# Side-chain preferences of a nanobody designed against a C40 family peptidase

The target is a C40 family peptidase from Enterobacterales.

Target sequence: MNDDILTHAKRCTPAESCGYVVKTAFETVYLPCENISAEPGMYFRMSPEDYIRASFLGEVVALVHSHPGDGGQPYLSTVDRTLQIQSGLDWWLVSDERIHKFRCVPHLTGRQFEHGVTD

Starting nanobody, numbered sequentially like the target: QVQLVESGGGSVQAGGSLRLSCAASGTTSSIRIMGWFRQAPGKEREGVAALFPIFGATYYADSVKGRFTVSLDNAKNTVYLQMNSLKPEDTALYYCAASRGTSLAAFLGGENNYWGQGTQVTVSA

Backbone model:
């Protein structure tokens, strides 16, 4: 699993990689996802369809993304930390060929983000 | 404890519309999936639509795609099901459900869900 995460991050460079860690009935796997950001070298964005696909596979345990390039920052930005708390997921970060794991601590509020349906 | 109370059911002619509401109360901050199931007489209960409140991702059963819309009013802790272009085969008892887990497959299978009491929808030909 960790080798899959690191290999995916290398393939996406200079773009940020992203994906989900999913616990299935049999094992915990990495599900690589497409970075659909308009600026994938600086940001990542994941489709709602990929989250649905991950949630059908099993229990979504963590969101993974990379900070590519030499000296990529090994910590979550303030914006990332805010999004992590709202997601309720652990976030894993690939930097300098290492996986840094940030736990989501329990908190009070969930926030609504979208209404309606997309095709 | 999570309590779910459905409303908005009723009778309508085919082609009509209804909007179901489900008010959630209790320890709702830990809810990861909310959605709607239905059970027609003599049939198994089926998942109709689901929403992940935090991600905004939505799921629809194939039989209702394009006709039904699930949405959330976070300020009221209320999930809605807008049902358009209703057909007689949509006649069923509709249940609101919620889960603390992140597996959509488990939610749709009814595993460890909180359940409402149900609201009847009847669609006449």
């Amino acid at each position: 699993m960790n080798d899959d995460i690191l290999t995916h991050a290398k393939r996406c460079t200079p773009a940020e990689s992203c994906g989900y860690v999913v616990k299935t009935a049999f094992e915990t796997v990495y599900l690589p996802c497409e970075n659909i950001s308009a600026e994938p070298g600086m940001y990542f964005r994941m489709s709602p369809e990929d989250y649905i696909r991950a949630s059908f596979l099993g229990e979504v345990v963590a969101l993974v993304h990379s900070h590519p390039g030499d000296g990529g920052q090994p910590y979550l930005s303030t914006v990332d930390r805010t999004l992590q708390i709202q997601s309720g997921l652990d976030w894993w970060l690939v930097s300098d060929e290492r996986i840094h794991k940030f736990r989501c601590v329990p908190h009070l509020t969930g926030r609504q983000f979208e209404h309606g349906v997309t095709d | 404890q999570v309590q779910l109370v459905e409303s908005g059911g009723g009778s309508v002619q085919a082609g009509g519309s209804l909007r179901l509401s489900c008010a959630a109360s209790g320890t709702t901050s830990s809810i990861r999936i909310m959605g709607w199931f239905r059970q027609a007489p003599g049939k198994e209960r089926e998942g109709v639509a689901a929403l992940f409140p935090i991600f905004g991702a939505t799921y629809y059963a194939d039989s209702v795609k394009g006709r039904f819309t699930v949405s959330l009013d976070n300020a009221k802790n209320t999930v809605y099901l807008q049902m358009n272009s209703l057909k007689p085969e949509d006649t069923a008892l509709y249940y609101c459900a919620a889960s603390r887990g992140t597996s959509l497959a488990a939610f749709l299978g009814g595993e460890n869900n909180y359940w409402g009491q149900g609201t009847q929808v009847t669609v006449s030909a």

All structures and effects described here are computed predictions, with no laboratory measurement behind them.

## 1. Mutant I54->F, F55->Q

In the binder's CDR2, I54 rests against target Q86 and S87, and F55 against target Y51, S87 and L89. As far as predicted binding goes, I54->F with F55->Q is beneficial, and this mutant becomes the parent, the best design so far. F54 keeps both contacts, Q55 retains only Y51, and binder T102 now packs against target V60. A polar amide may suit the partly polar surroundings of position 55, but neither edit can be credited alone.

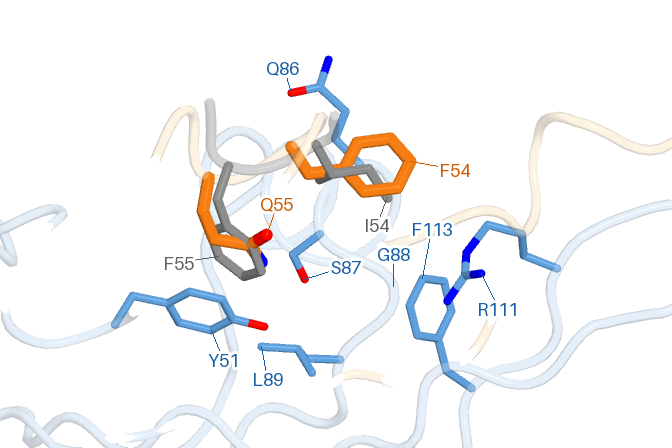
F55->Q and I54->F near target Y51, Q86, S87 and L89, with old side chains gray, new ones orange and target residues blue. Here and below, any dashes link polar atoms that lie close in one sampled model; the description keeps to bonds found in a majority of the models.

## 2. Mutant Y59->R

Binder Y59, in CDR2, lies against target F56. The predicted effect of Y59->R, judged against the parent, is a large reduction in binding. Arginine only grazes F56, while binder L104 loses target I52 and binder L108 loses F56. A flexible, charged side chain probably unsettles the packing around this hydrophobic stretch of helix.

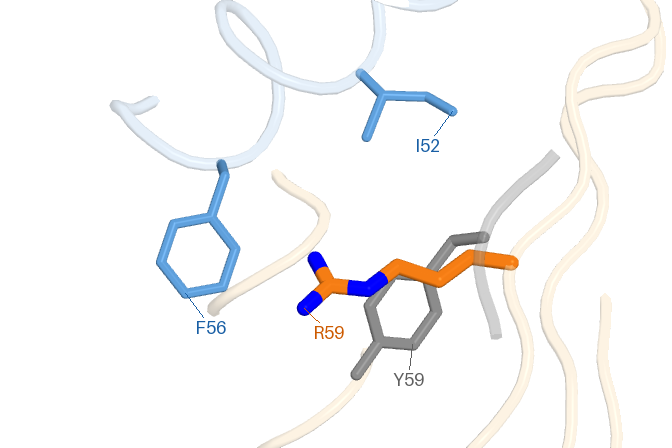
Y59->R beside target I52 and F56.

## 3. Mutant Q55->Y, L104->E

Binder Q55 touches target Y51. Binder L104, in CDR3, sits on target I52, S55 and F56 and shares a backbone hydrogen bond with S55. With Q55->Y and L104->E introduced, predicted affinity falls sharply. The mutant has no reliable placement, so its contacts are unknown. Burying a carboxylate against hydrophobic residues is a plausible cause, although the tyrosine may contribute.

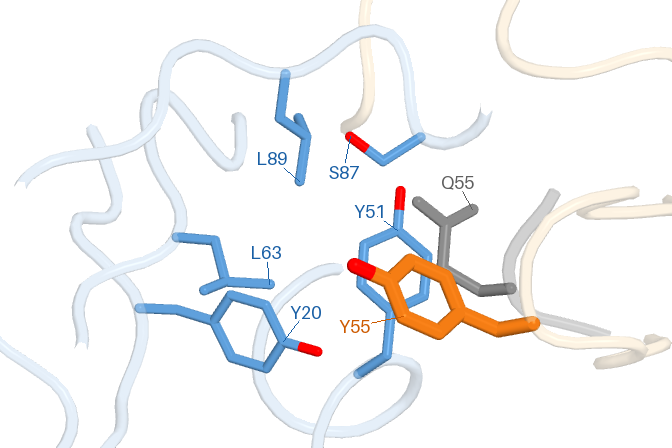
Q55->Y near target Y20, Y51, S87 and L89.

## 4. Mutant F52->Y, Q55->M

Binder F52, in CDR2, covers target Y51, I52 and S55, and binder Q55 also meets Y51. For modelled binding, F52->Y with Q55->M is strongly detrimental. Y52 keeps Y51 and I52 and hydrogen-bonds to S55, while M55 reaches Y51, S87 and L89. These apparently favorable contacts do not explain the loss, which could come from either edit.

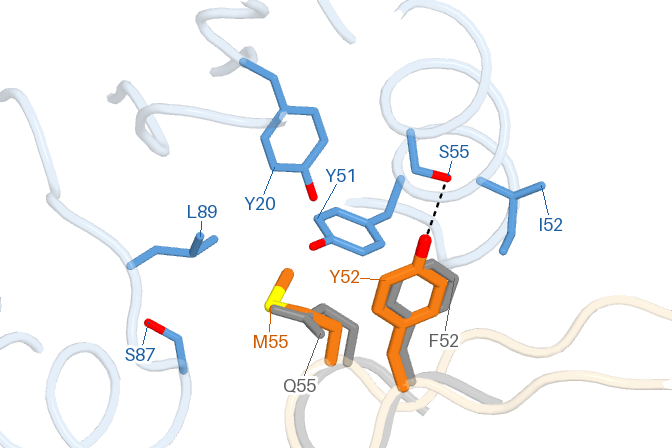
F52->Y and Q55->M near target Y51, I52, S55, S87 and L89.

## 5. Mutant T102->Y

Binder T102, in CDR3, hydrogen-bonds to target E59 and the backbone of V60, and also packs against V60. The computed effect of T102->Y is weaker binding than the parent's. Tyrosine spans target V60, G88 and L89 and bonds to the G88 backbone, while binder R32 loses its own bond there and binder S103 leaves E59. The ring seems to displace a polar network that the small threonine supports.

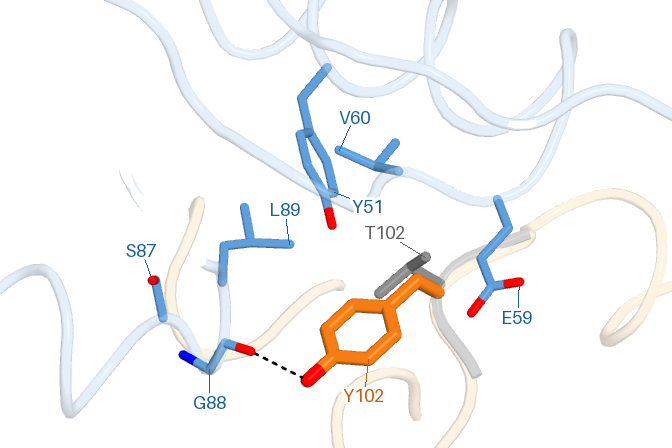
T102->Y among target E59, V60, G88 and L89.

## 6. Mutant R32->Y

Binder R32, in CDR1, lies against target G88 and hydrogen-bonds to its backbone. With R32->Y introduced, expected affinity falls. Tyrosine touches target S87 and G88 without that bond. Binder T102 also loses a bond to target E59, and binder S103 its packing there. Arginine's long reach and hydrogen-bond donors probably suit the exposed loop backbone better.

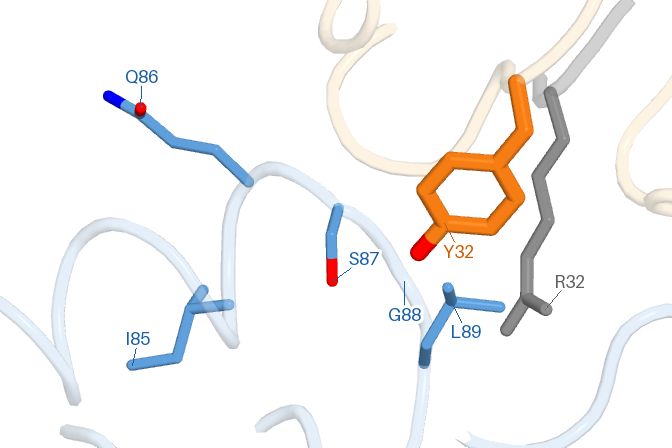
R32->Y beside target S87, G88 and L89.

## 7. Mutant F54->G, G56->N

Binder F54 rests on target Q86 and S87, whereas its CDR2 neighbor G56 has no stable contact. In terms of predicted binding, F54->G with G56->N is beneficial, and the pair is carried forward. G54 only brushes Q86 and S87, and N56 scarcely reaches target P48. The contacts offer no explanation, though relocating the glycine might let the loop turn more comfortably.

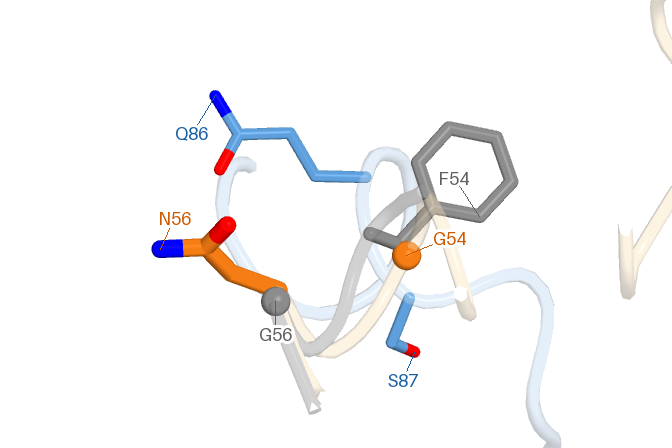
F54->G and G56->N with target Q86 and S87.

## 8. Mutant G101->D

Binder G101, in CDR3, makes only marginal contact with target E59. Against the parent, the predicted effect of G101->D is reduced binding. Aspartate places a negative charge beside E59, and binder T102 and S103 lose their contacts with that glutamate, although binder A57 gains target Y51. Repulsion between the carboxylates is the likely cause.

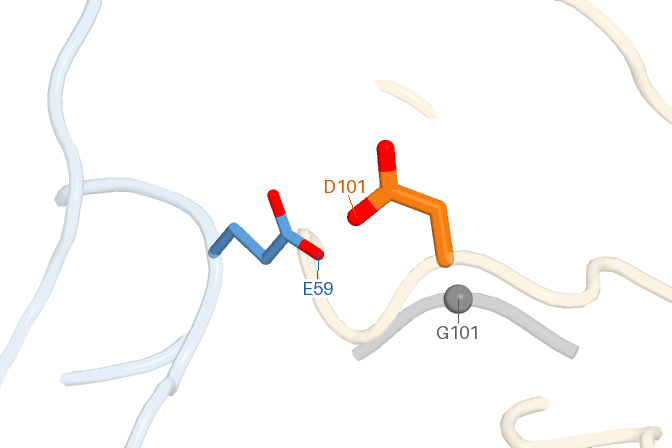
G101->D beside target E59.

## 9. Mutant G54->Q, L104->E

Binder G54 skims target Q86 and S87, while binder L104 occupies the helical surface of target I52, S55 and F56. With G54->Q and L104->E introduced, modelled affinity drops steeply. No dependable binding arrangement emerges. Both mutants carrying E104 behave this way, which suggests that this surface rejects the charge, although the edit is never tested alone.

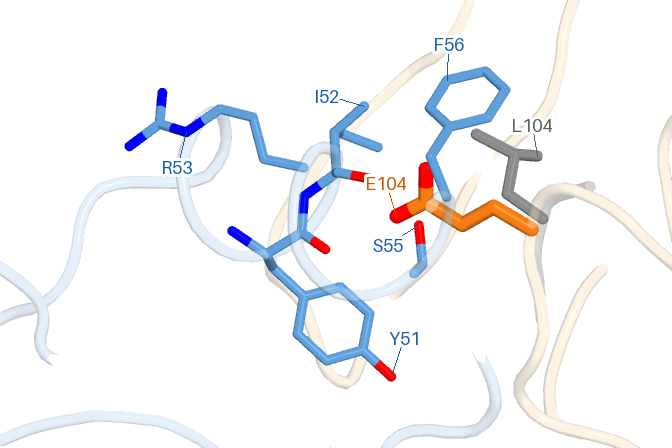
L104->E, overlaid on the parent's pose, near target I52, S55 and F56.

## 10. Mutant I33->V

Binder I33, in CDR1, has no persistent target contact. As far as computed binding goes, I33->V is beneficial, and the mutant becomes the parent. Valine makes no steady contact either, but the interface rearranges. The backbone of binder T102 bonds to target Y51 instead of E59, and binder S103 bonds to the backbone of target S55. Binder F52 and Y59 lose their packing on target S55 and F56, respectively. Removing one methyl group may act indirectly, letting CDR3 settle against the helix.

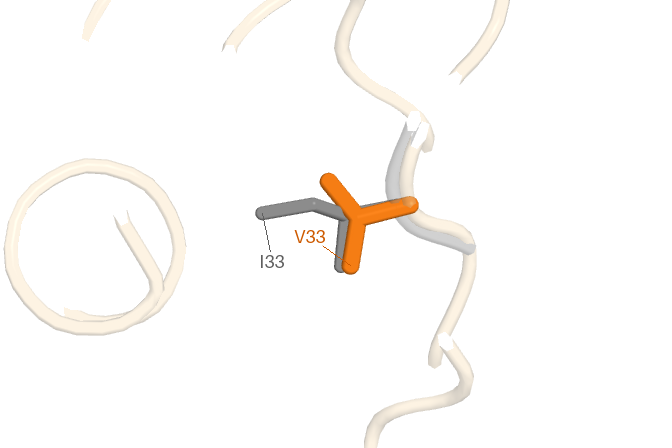
I33->V, with no target residue near enough to be drawn.

## 11. Mutant A57->P, S103->H

Binder A57, in CDR2, nestles against target P48, Y51 and I52, and binder S103 bonds to the backbone of target S55. The expected effect of A57->P with S103->H is a large reduction in binding. Proline keeps alanine's contacts, while histidine trades the bond for packing on target G58 and E59. Binder T102 loses its Y51 bond and V60 packing, though binder F52, Q55 and Y59 each gain a contact. Histidine may crowd CDR3, or proline may strain CDR2.

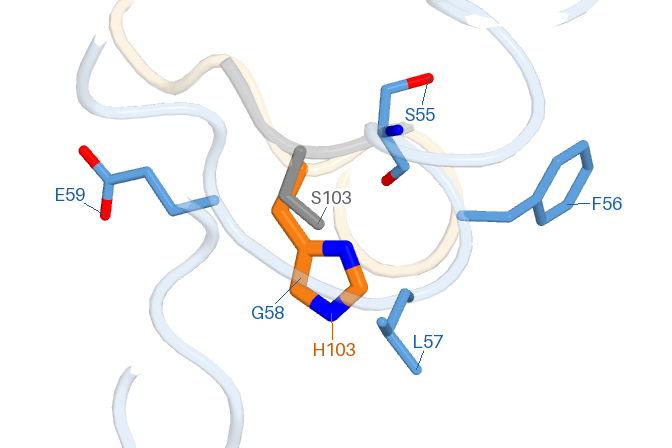
S103->H near target S55, G58 and E59.

## 12. Mutant T102->G, L104->T

Binder T102 bonds to target Y51 and V60 and packs on the latter, while binder L104 covers target I52, S55 and F56. With T102->G and L104->T introduced, predicted affinity declines. Glycine makes backbone bonds to Y51 and E59 but gives up V60. Threonine adds a bond to S55 but misses I52. Binder R32 leaves target G88 for a salt bridge with E59 and a bond to the V60 backbone. The new polar contacts apparently fail to repay the lost packing.

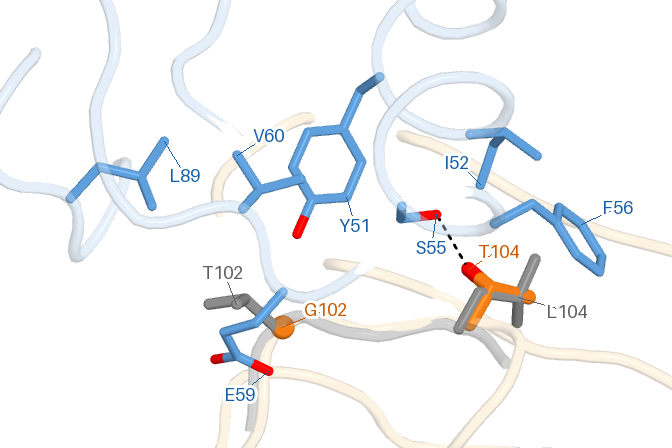
T102->G and L104->T among target Y51, I52, S55, F56, E59 and V60.

## 13. Mutant L108->I

Binder L108, in CDR3, now only grazes target F56. For predicted binding, L108->I is neutral, and the parent is retained. Isoleucine has no stable contact, and binder T102 regains bonds to target E59 without evident benefit. Position 108 seems peripheral enough to tolerate this conservative exchange.

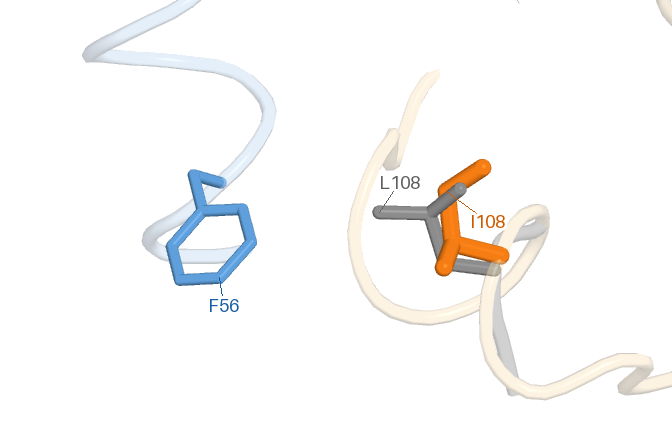
L108->I near target F56.

## 14. Mutant G54->D, S103->H

Binder G54 lightly touches target Q86 and S87, and binder S103 bonds to the target S55 backbone. Relative to the parent, the modelled effect of G54->D with S103->H is reduced binding. The binder shifts, with D54 packing on S87 and forming a salt bridge to target R111, and H103 resting on target G58. As in the earlier histidine mutant, the S55 bond disappears and binder T102 loses its Y51 bond and V60 packing. This repetition implicates histidine without isolating it.

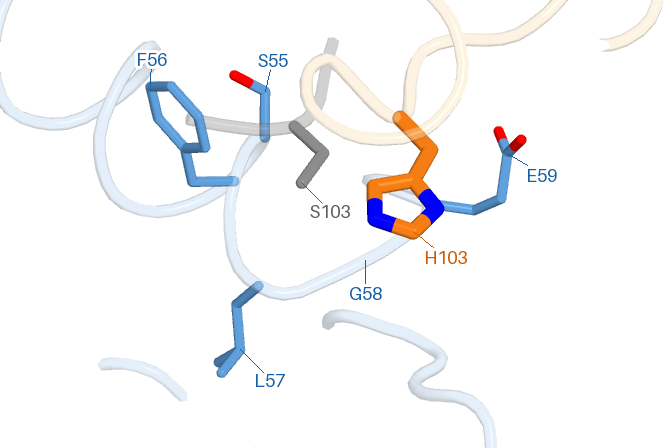
S103->H beside target S55, G58 and E59.

## 15. Mutant Q55->V, S103->V

Binder Q55 packs on target Y51 and, in this parent, bonds to the backbone of target S87. Binder S103 bonds to the backbone of target S55. With Q55->V and S103->V introduced, computed affinity falls sharply, and the complex cannot be modelled with confidence. Valine can form neither side-chain hydrogen bond, a plausible cause that cannot be assigned to one position.

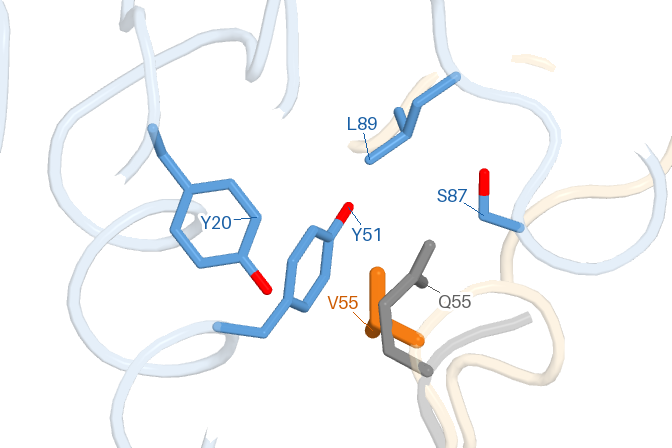
Q55->V, overlaid on the parent's pose, near target Y51, S87 and L89.

## The final design and what the target favors

The best design is mutant 10, which differs from the start by I33->V, I54->G, F55->Q and G56->N. Its interface is confidently modelled, and its predicted binding is far better than the starting design's.

Final sequence: QVQLVESGGGSVQAGGSLRLSCAASGTTSSIRVMGWFRQAPGKEREGVAALFPGQNATYYADSVKGRFTVSLDNAKNTVYLQMNSLKPEDTALYYCAASRGTSLAAFLGGENNYWGQGTQVTVSA

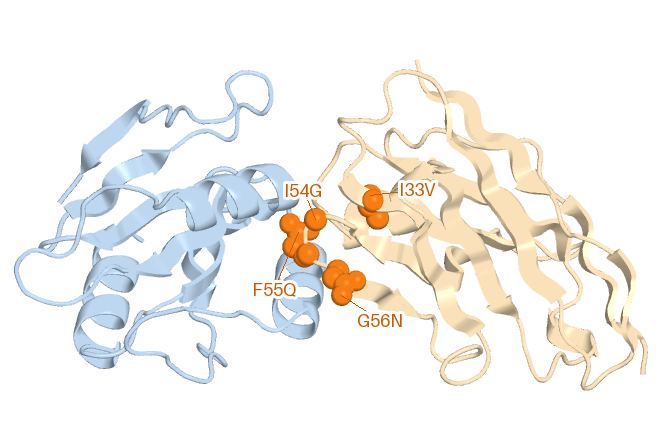
The final complex, with the target pale blue, the binder pale orange and side chains that differ from the start as orange spheres.

The predictions favor nonpolar coverage of the target helix bearing P48, Y51, I52, S55 and F56. The binder supplies this through aromatic F52, small A57 and A105, and above all aliphatic L104, which also anchors its backbone to target S55.

Around that core, they favor hydrogen bonds to the target backbone, from binder R32 to G88, Q55 to S87, T102 to V60 and S103 to S55. Positions 102 and 103 appear to need small hydroxyl-bearing side chains. The smaller valine is preferred at binder position 33, and glycine at 54 does well alongside asparagine at 56.

The clearest edits to avoid, each tested alone, are an acid at binder position 101 beside target E59, arginine at 59, and tyrosine at 32 or 102. Glutamate at 104 and histidine at 103 are also disfavored, on evidence from paired edits only. Added contacts, even salt bridges, bring no predicted gain in mutants that disturb the core packing or the surrounding backbone bonds.